A binder for this site on the molybdopterin-binding protein from Thalassospira faces a mixed chemical problem: it must cover aromatic and aliphatic side chains while accommodating charged groups and the polar backbone of several loops. All structures here are computed, and every effect on binding is a prediction drawn from them, not a measurement.

Target sequence: MTESFSGKIKDKLIAAKRKWAEDGRLMTGAPDTARENRLPPGQRLVTDWPVLDLGITPHVTADDYQLEINGQVKKPMTLSFSDLLDLPHVTAKNDIHCVTSWSRYDNHWQGVLATTLAEMVGPLPAARHVLFTAHDGYTTNVRIEQFLDDDVLLAHHWEGEPLSEEHGGPLRVVIPKLYFWKSAKWVRKITFARDDRPGFWEERGYHNNADPWTEERYDTD

The starting minibinder has 65 residues, with two helices joined by a loop: HWTPEERALRREEKALLKKIFAIFKRLAKKSRENGEDPSDPEWNRLQREVQALQRRFRQIFRLLQ

Modelled complex:
Amino acid sequence: MTESFSGKIKDKLIAAKRKWAEDGRLMTGAPDTARENRLPPGQRLVTDWPVLDLGITPHVTADDYQLEINGQVKKPMTLSFSDLLDLPHVTAKNDIHCVTSWSRYDNHWQGVLATTLAEMVGPLPAARHVLFTAHDGYTTNVRIEQFLDDDVLLAHHWEGEPLSEEHGGPLRVVIPKLYFWKSAKWVRKITFARDDRPGFWEERGYHNNADPWTEERYDTD
Amino acid sequence: HWTPEERALRREEKALLKKIFAIFKRLAKKSRENGEDPSDPEWNRLQREVQALQRRFRQIFRLLQ
Repeated sequence: MTESFSGKIKDKLIAAKRKWAEDGRLMTGAPDTARENRLPPGQRLVTDWPVLDLGITPHVTADDYQLEINGQVKKPMTLSFSDLLDLPHVTAKNDIHCVTSWSRYDNHWQGVLATTLAEMVGPLPAARHVLFTAHDGYTTNVRIEQFLDDDVLLAHHWEGEPLSEEHGGPLRVVIPKLYFWKSAKWVRKITFARDDRPGFWEERGYHNNADPWTEERYDTD
Repeated sequence: HWTPEERALRREEKALLKKIFAIFKRLAKKSRENGEDPSDPEWNRLQREVQALQRRFRQIFRLLQ
């Protein structure tokens, strides 16, 4: 079942989408037609999208949603979902790669670029890492340059529909260049930090960097 | 200080991770050897196995809260 927004949020989303269409922003990360370069080592192409979570669905609605951005920044802030809809948006096309060896091509997302959020808060020179905290208690981490890549977004739509609750609605992180566990569902907080803090899976032996192209799946003993 | 039940769940958690990582290795090897075969029954079986282990891991996480 595809989750829908409340009437107030639905109306604002319709108005915002009209504005974004007039602004004409499309971002594409699609590879060329040669598929050999799209499939990282040890991956297999699939059409399904398996659900991954900690077994707790936080049941956060768009009306109640808040995103906190804090840490080593000039201007920390908290954004409601309505505030997020006022920001510039992109439509992005990218591939996703899971540590369990499946990849799914040509995902179409709609959301706000990570660089848009970063510009608003102004990371300080000491900010070297970005830590994500989700509404279900999940955590993960990336280096700041990975967060600021031009294809990273906070997404609320997938394939033209609102993200389902099980796939991270109302808002999730999408970091297409890393294994998908780095793309936190139900993100509640983004912390710019001086020091790294490995998240849930990283503390349990998953690789801290998660690069699919070098098969960074887990720590070596 | 954990209860005996909590200690048992923590031991199970560690054993599950070891099994999961072993399956990661097998899936990646299988994908490199046969990457475009949509009917590979061993790859599909390993996918189902790792998903079941991950579900149990998530259940343990919930129980340890």

Each candidate mutates the parent sequence, meaning the best binder so far, and is compared with it.

## Candidate 1

p.Lys25Ile replaces a first-helix lysine resting on target Tyr218. The variant's predicted affinity probably sinks below that of the parent sequence. No reliable pose emerges, so the cause is unclear.

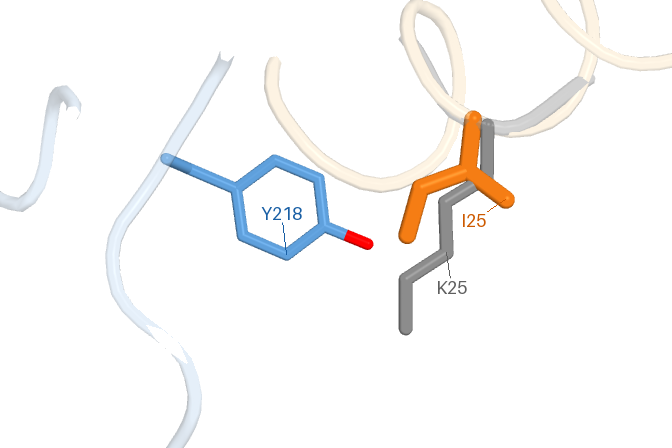
p.Lys25Ile overlaid on the parent pose near target Tyr218, with the old side chain gray, the new orange and target residues blue. Here and below, any dashes link polar atoms that lie close in one sampled model; the text follows the consensus of the predictions, so the two can differ.

## Candidate 2

p.Leu17Lys/p.Ser31Phe/p.Gly35Asp alters the first helix and loop. Binder Leu17 lies against target Arg204, Ser31 hydrogen-bonds to the target's Gly42 backbone, and Gly35 grazes target Arg44. The likely effect is that modelled binding gets weaker. The pose is uncertain, and no single mutation can be blamed.

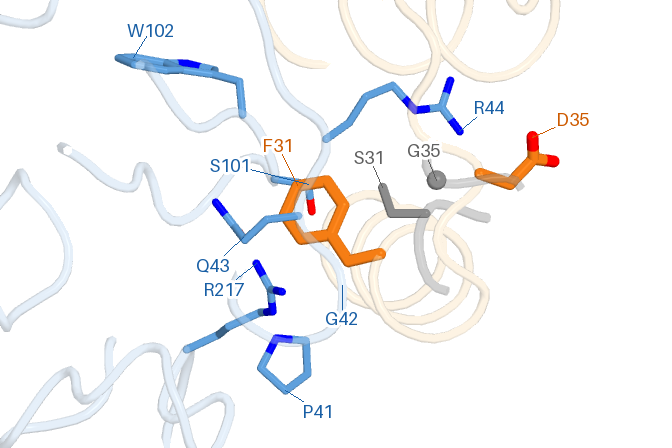
p.Ser31Phe/p.Gly35Asp overlaid on the parent pose beside target Gly42, Gln43 and Arg44.

## Candidate 3

p.Ala28Leu enlarges a first-helix alanine that brushes target Gly42, Ser101, Glu215 and Arg217. Given this mutation, the binder is expected to bind worse. It cannot be placed confidently, but leucine may need more room than these neighbours leave.

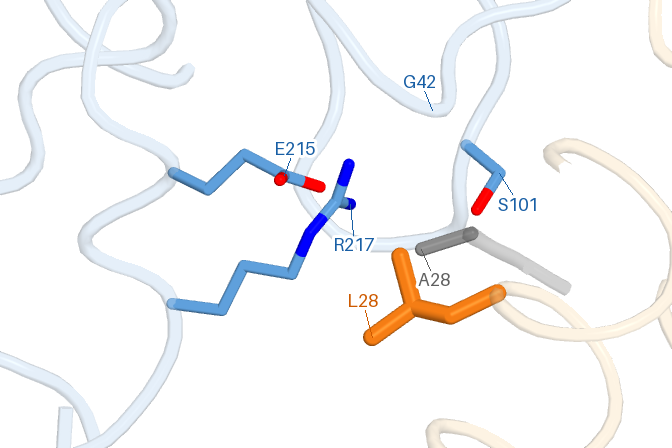
p.Ala28Leu among target Gly42, Ser101, Glu215 and Arg217.

## Candidate 4

p.Asp37Leu/p.Asp40Asn/p.Gln47Ser removes two loop charges near target Arg44, which binder Asp37 hydrogen-bonds through its backbone and Asp40 skims. It also shortens the second-helix glutamine that hydrogen-bonds to the target's Thr100 backbone. Predicted affinity probably falls below the parent's. Without a dependable pose, lost charge attraction and lost reach both remain possible causes.

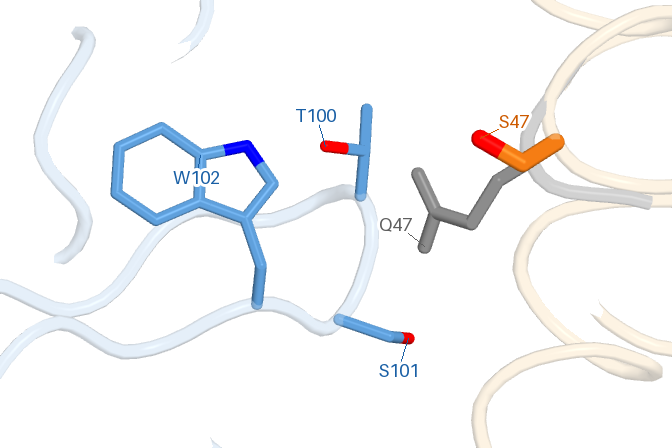
p.Gln47Ser near target Thr100, Ser101 and Trp102.

## Candidate 5

p.Arg58Phe replaces a second-helix arginine lying against target Leu54. The predicted effect is that binding gets much stronger, and this becomes the parent sequence. The ring contacts target Leu54, Ile56, Asp136 and Phe200, a largely hydrophobic patch that probably suits it better than a charged group. Elsewhere, binder Ile20, Phe24 and Lys30 gain contacts with target Tyr206, Arg217 and Arg44, respectively.

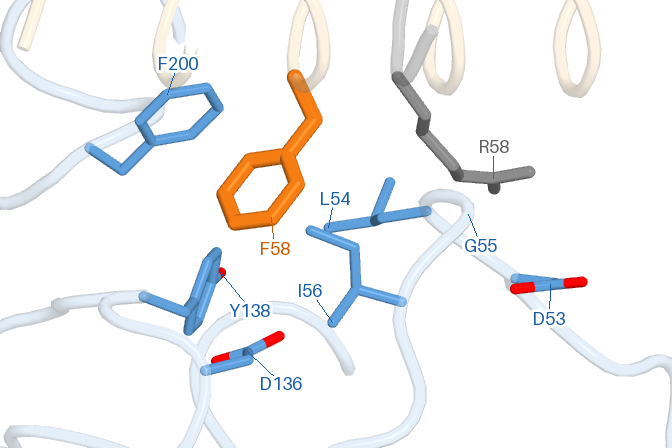
p.Arg58Phe with target Leu54, Ile56, Asp136 and Phe200.

## Candidate 6

p.Ala28Tyr changes the alanine whose backbone now hydrogen-bonds to target Ser101. With it, the binder is predicted to bind far worse. Tyrosine meets target Gly42 and Arg217 and hydrogen-bonds to Glu215, but binder Ile20, Phe24 and Arg32 lose contacts. Its bulk may unseat the first helix.

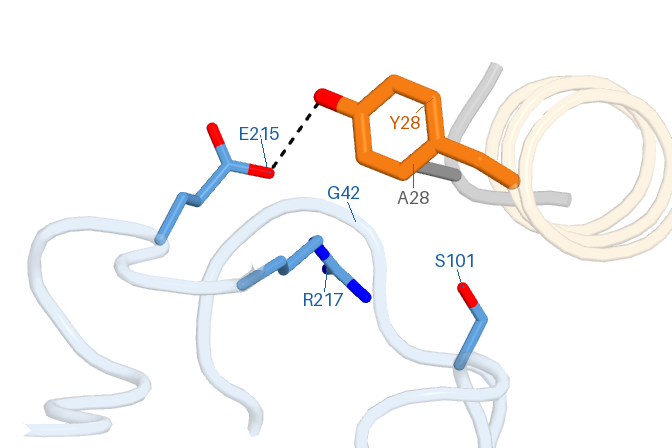
p.Ala28Tyr beside target Gly42, Glu215 and Arg217.

## Candidate 7

p.Phe61His swaps a second-helix ring that leans on target Phe200. Computed affinity probably stays level with that of the parent sequence, which is retained. Histidine keeps the contact and hydrogen-bonds to target Arg204, perhaps gaining too little to outweigh packing lost elsewhere.

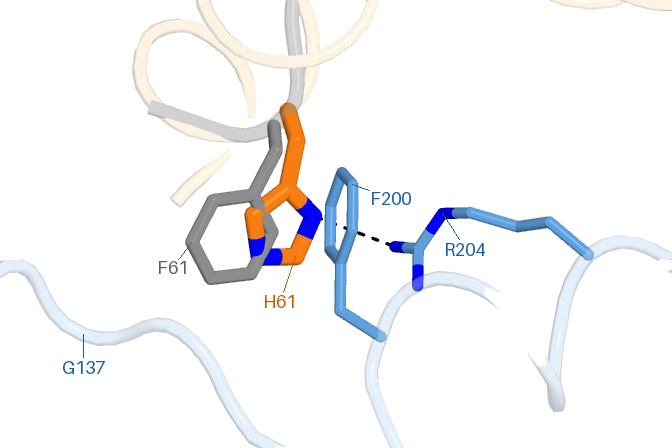
p.Phe61His near target Phe200 and Arg204.

## Candidate 8

p.Ser31Trp replaces a first-helix serine nestled against target Gly42 and Gln43. The expected effect is that binding gets much weaker. No trustworthy pose results; an indole is plausibly too large so close to the target loop.

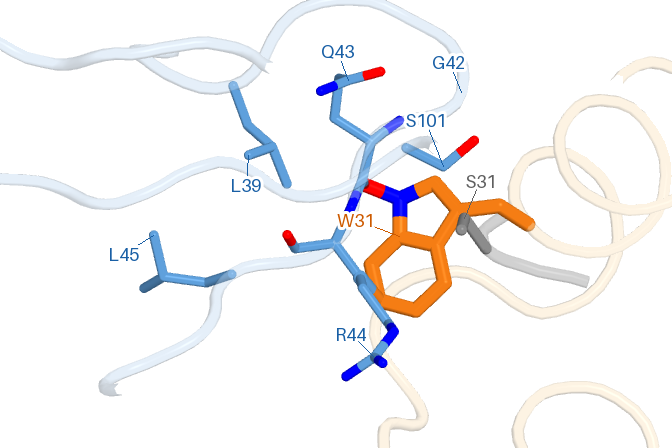
p.Ser31Trp beside target Gly42, Gln43 and Arg44.

## Candidate 9

p.Asp37Leu, now alone, changes the loop residue whose backbone bonds to target Arg44. Given this mutation, the binder will likely bind no differently in the model, and the parent stays. The hydrogen bond survives, as it needs no particular side chain. This points toward the other mutations in candidate 4, although the parent differed there.

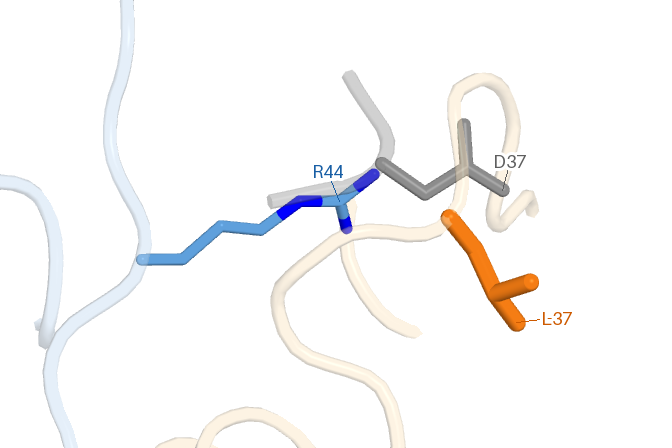
p.Asp37Leu next to target Arg44.

## Candidate 10

p.Phe58Lys removes the ring covering target Leu54, Ile56, Asp136 and Phe200. Predicted affinity probably drops far below the parent's. Lysine forms a salt bridge with target Asp53 and touches Gly55, apparently a poor exchange for burying the hydrophobic patch.

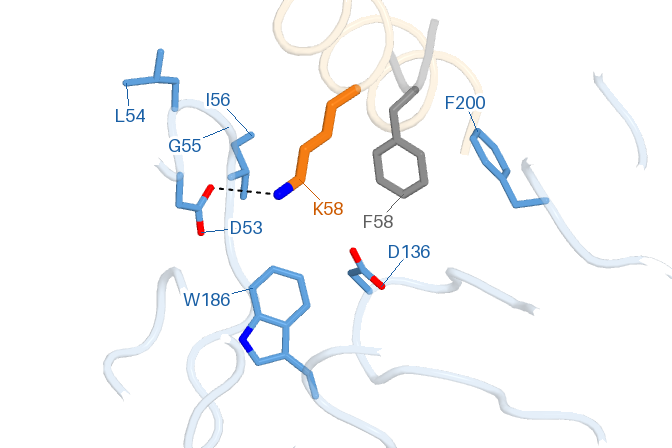
p.Phe58Lys with target Asp53, Leu54, Gly55 and Phe200.

## Candidate 11

p.Ala28Met puts a flexible chain where alanine's backbone bonds to target Ser101. The likely effect is weaker computed binding. Methionine reaches target Arg217, while binder Phe24 loses that contact. Together with leucine and tyrosine, this suggests a size limit.

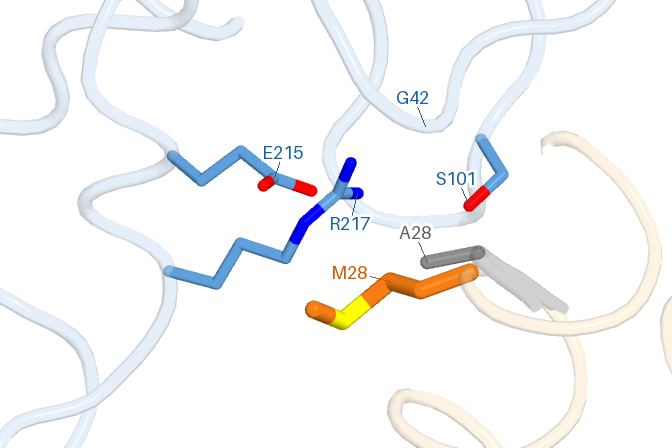
p.Ala28Met near target Ser101 and Arg217.

## Candidate 12

p.Lys30Leu/p.Gly35Pro/p.Arg62Leu spans both helices and the loop. Binder Lys30 bonds through its backbone to target Arg44, which Gly35 lightly touches, and binder Arg62 rests on target Ile56. Given these mutations, the binder is expected to bind better, and all three enter the parent sequence.

Both leucines preserve the earlier contacts, binder Pro35 makes a main-chain hydrogen bond with target Leu45, and binder Gln51 gains one to the target's Val51 backbone. Proline may stiffen the loop, and leucine may better match the nonpolar Ile56, but the contributions cannot be separated.

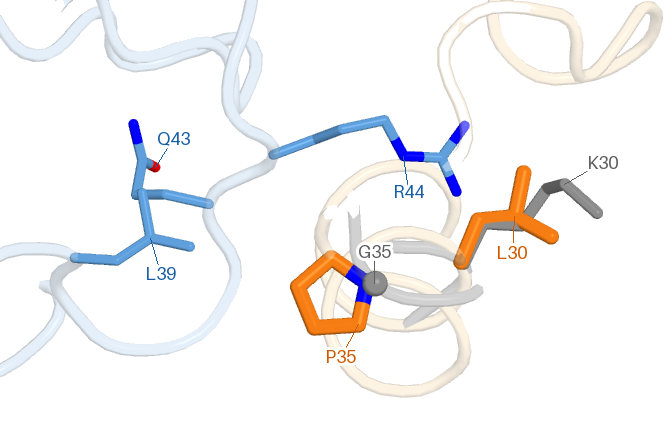
p.Lys30Leu/p.Gly35Pro beside target Leu39, Gln43 and Arg44.

## Candidate 13

p.Phe61Lys replaces a ring now touching target Phe200 and Arg204. Modelled affinity probably remains level, leaving the parent sequence unchanged. Lysine keeps both contacts and pairs with target Glu203, but repulsion from nearby Arg204 may cancel that salt bridge's benefit.

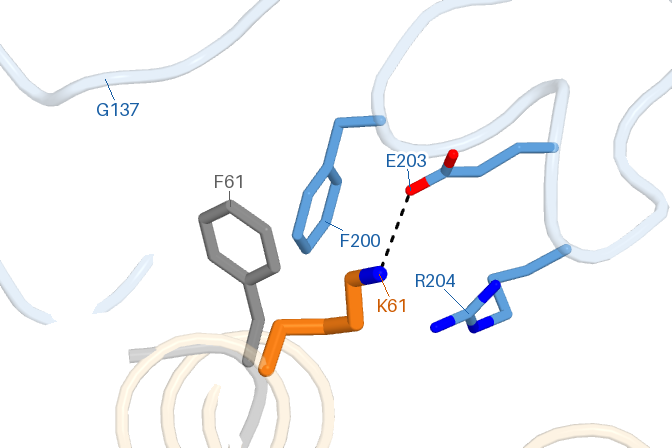
p.Phe61Lys with target Phe200, Glu203 and Arg204.

## Candidate 14

p.Phe61His recurs in the newer parent, at the ring against target Phe200 and Arg204. The predicted effect is that binding gets neither stronger nor weaker, so phenylalanine stays. Histidine holds both contacts and again hydrogen-bonds to Arg204; competition from water may limit that bond's value.

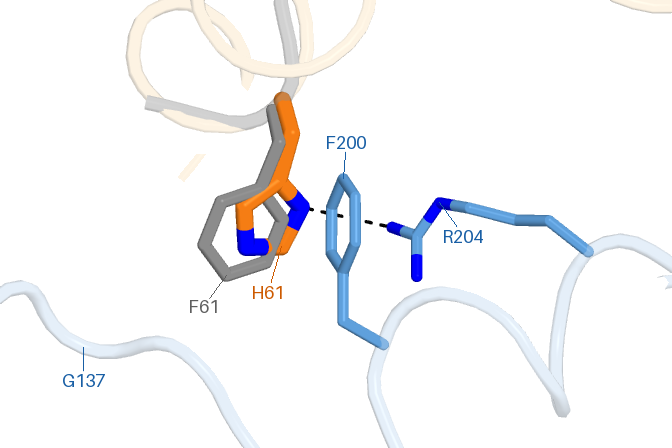
p.Phe61His beside target Gly137, Phe200 and Arg204.

## Candidate 15

p.Phe57Thr shrinks a second-helix residue contacting target Phe200, Trp201 and Arg204. With it, the binder is predicted to bind better, and the mutation is carried forward. Threonine retains only Trp201, while binder Phe24 regains target Arg217. Less bulk may let the helices settle more comfortably, though the contacts alone do not explain the gain.

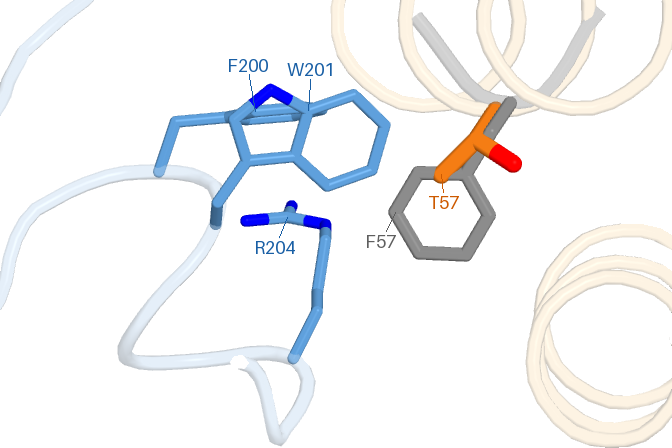
p.Phe57Thr facing target Phe200, Trp201 and Arg204.

## Candidate 16

p.Thr57Val exchanges a hydroxyl for a methyl in the residue against target Trp201. Predicted affinity probably matches the parent's, and threonine remains. Valine touches target Phe200 as well as Trp201. Compact shape seems to matter more here than the hydroxyl.

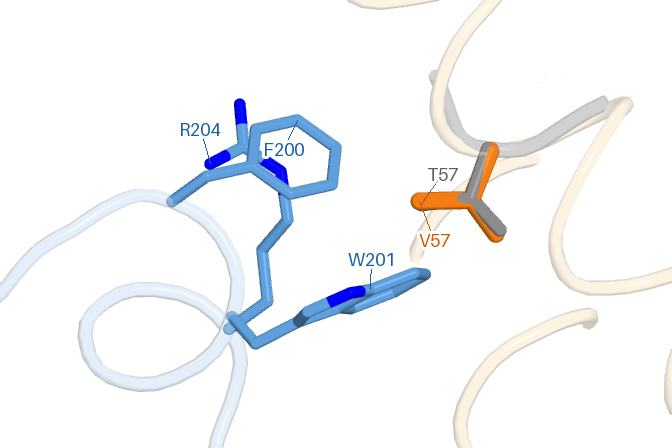
p.Thr57Val near target Phe200 and Trp201.

## Candidate 17

p.Pro35Val replaces the loop proline bonded backbone to backbone with target Leu45. The likely effect is no change in computed binding, so proline is kept. Valine preserves the bond and reaches target Leu39, while binder Asp37 and Asp40 lose contacts with target Arg44. These shifts may balance, and proline's ring appears dispensable.

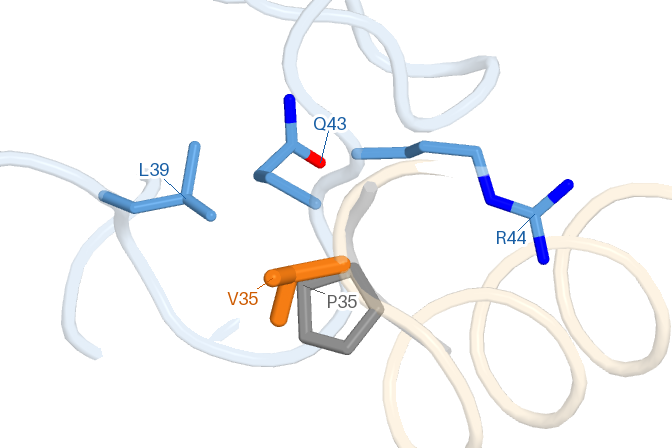
p.Pro35Val beside target Leu39, Gln43 and Arg44.

## Candidate 18

p.Arg32Ser removes a first-helix arginine that forms a salt bridge with target Glu215. Given this mutation, the binder is expected to bind about as well, and the parent stands. Serine only grazes target Gly42, suggesting that the bridge contributes little overall.

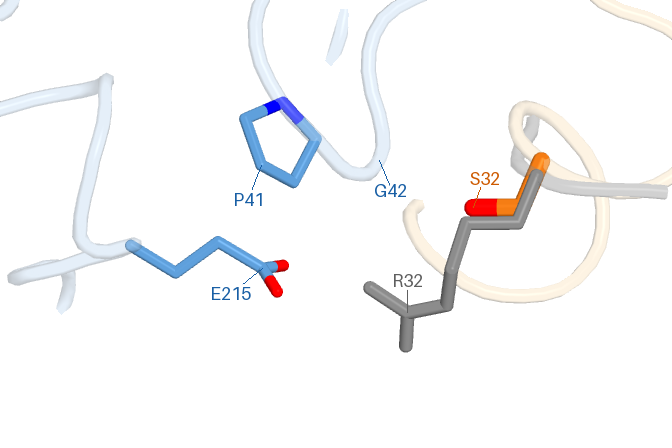
p.Arg32Ser near target Gly42 and Glu215.

## What the predictions favor

The best design is candidate 15, carrying p.Lys30Leu/p.Gly35Pro/p.Phe57Thr/p.Arg58Phe/p.Arg62Leu, with predicted binding far better than the start.

Final sequence: HWTPEERALRREEKALLKKIFAIFKRLAKLSRENPEDPSDPEWNRLQREVQALQRRTFQIFLLLQ

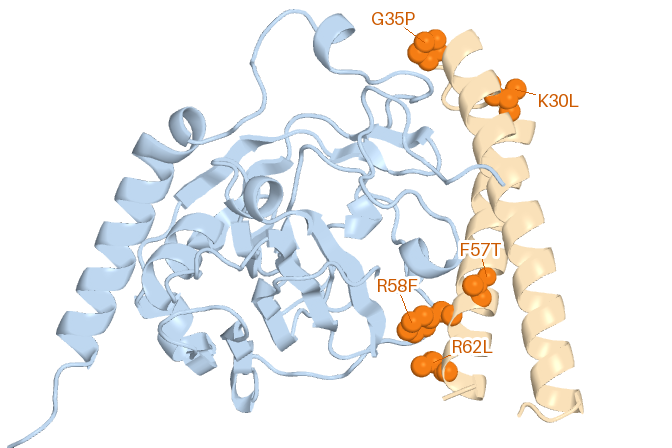
The final complex, with the target pale blue, the binder pale orange and side chains that differ from the start as orange spheres.

The predictions most clearly favor a hydrophobic ring at binder position 58, over target Leu54 and Phe200, beside a compact threonine or valine at 57. In the first helix, binder Ile20, Phe21 and Phe24 pack around target Tyr206, although no candidate tests them. The binder loop engages target Arg44 and Leu45 largely through backbone hydrogen bonds, accepting proline or valine at 35 and aspartate or leucine at 37.

Binder positions 28 and 31 fare best small, as alanine and serine, and lysine is preferred to isoleucine at 25. Leu17, Asp40 and Gln47 of the binder are prudent to keep, though the evidence comes only from combined mutations. Its positions 32 and 61 tolerate the substitutions tried. The models argue against bulk facing the target's Gly42 loop, positive charge at binder position 58, and giving up hydrophobic packing for a new salt bridge or hydrogen bond.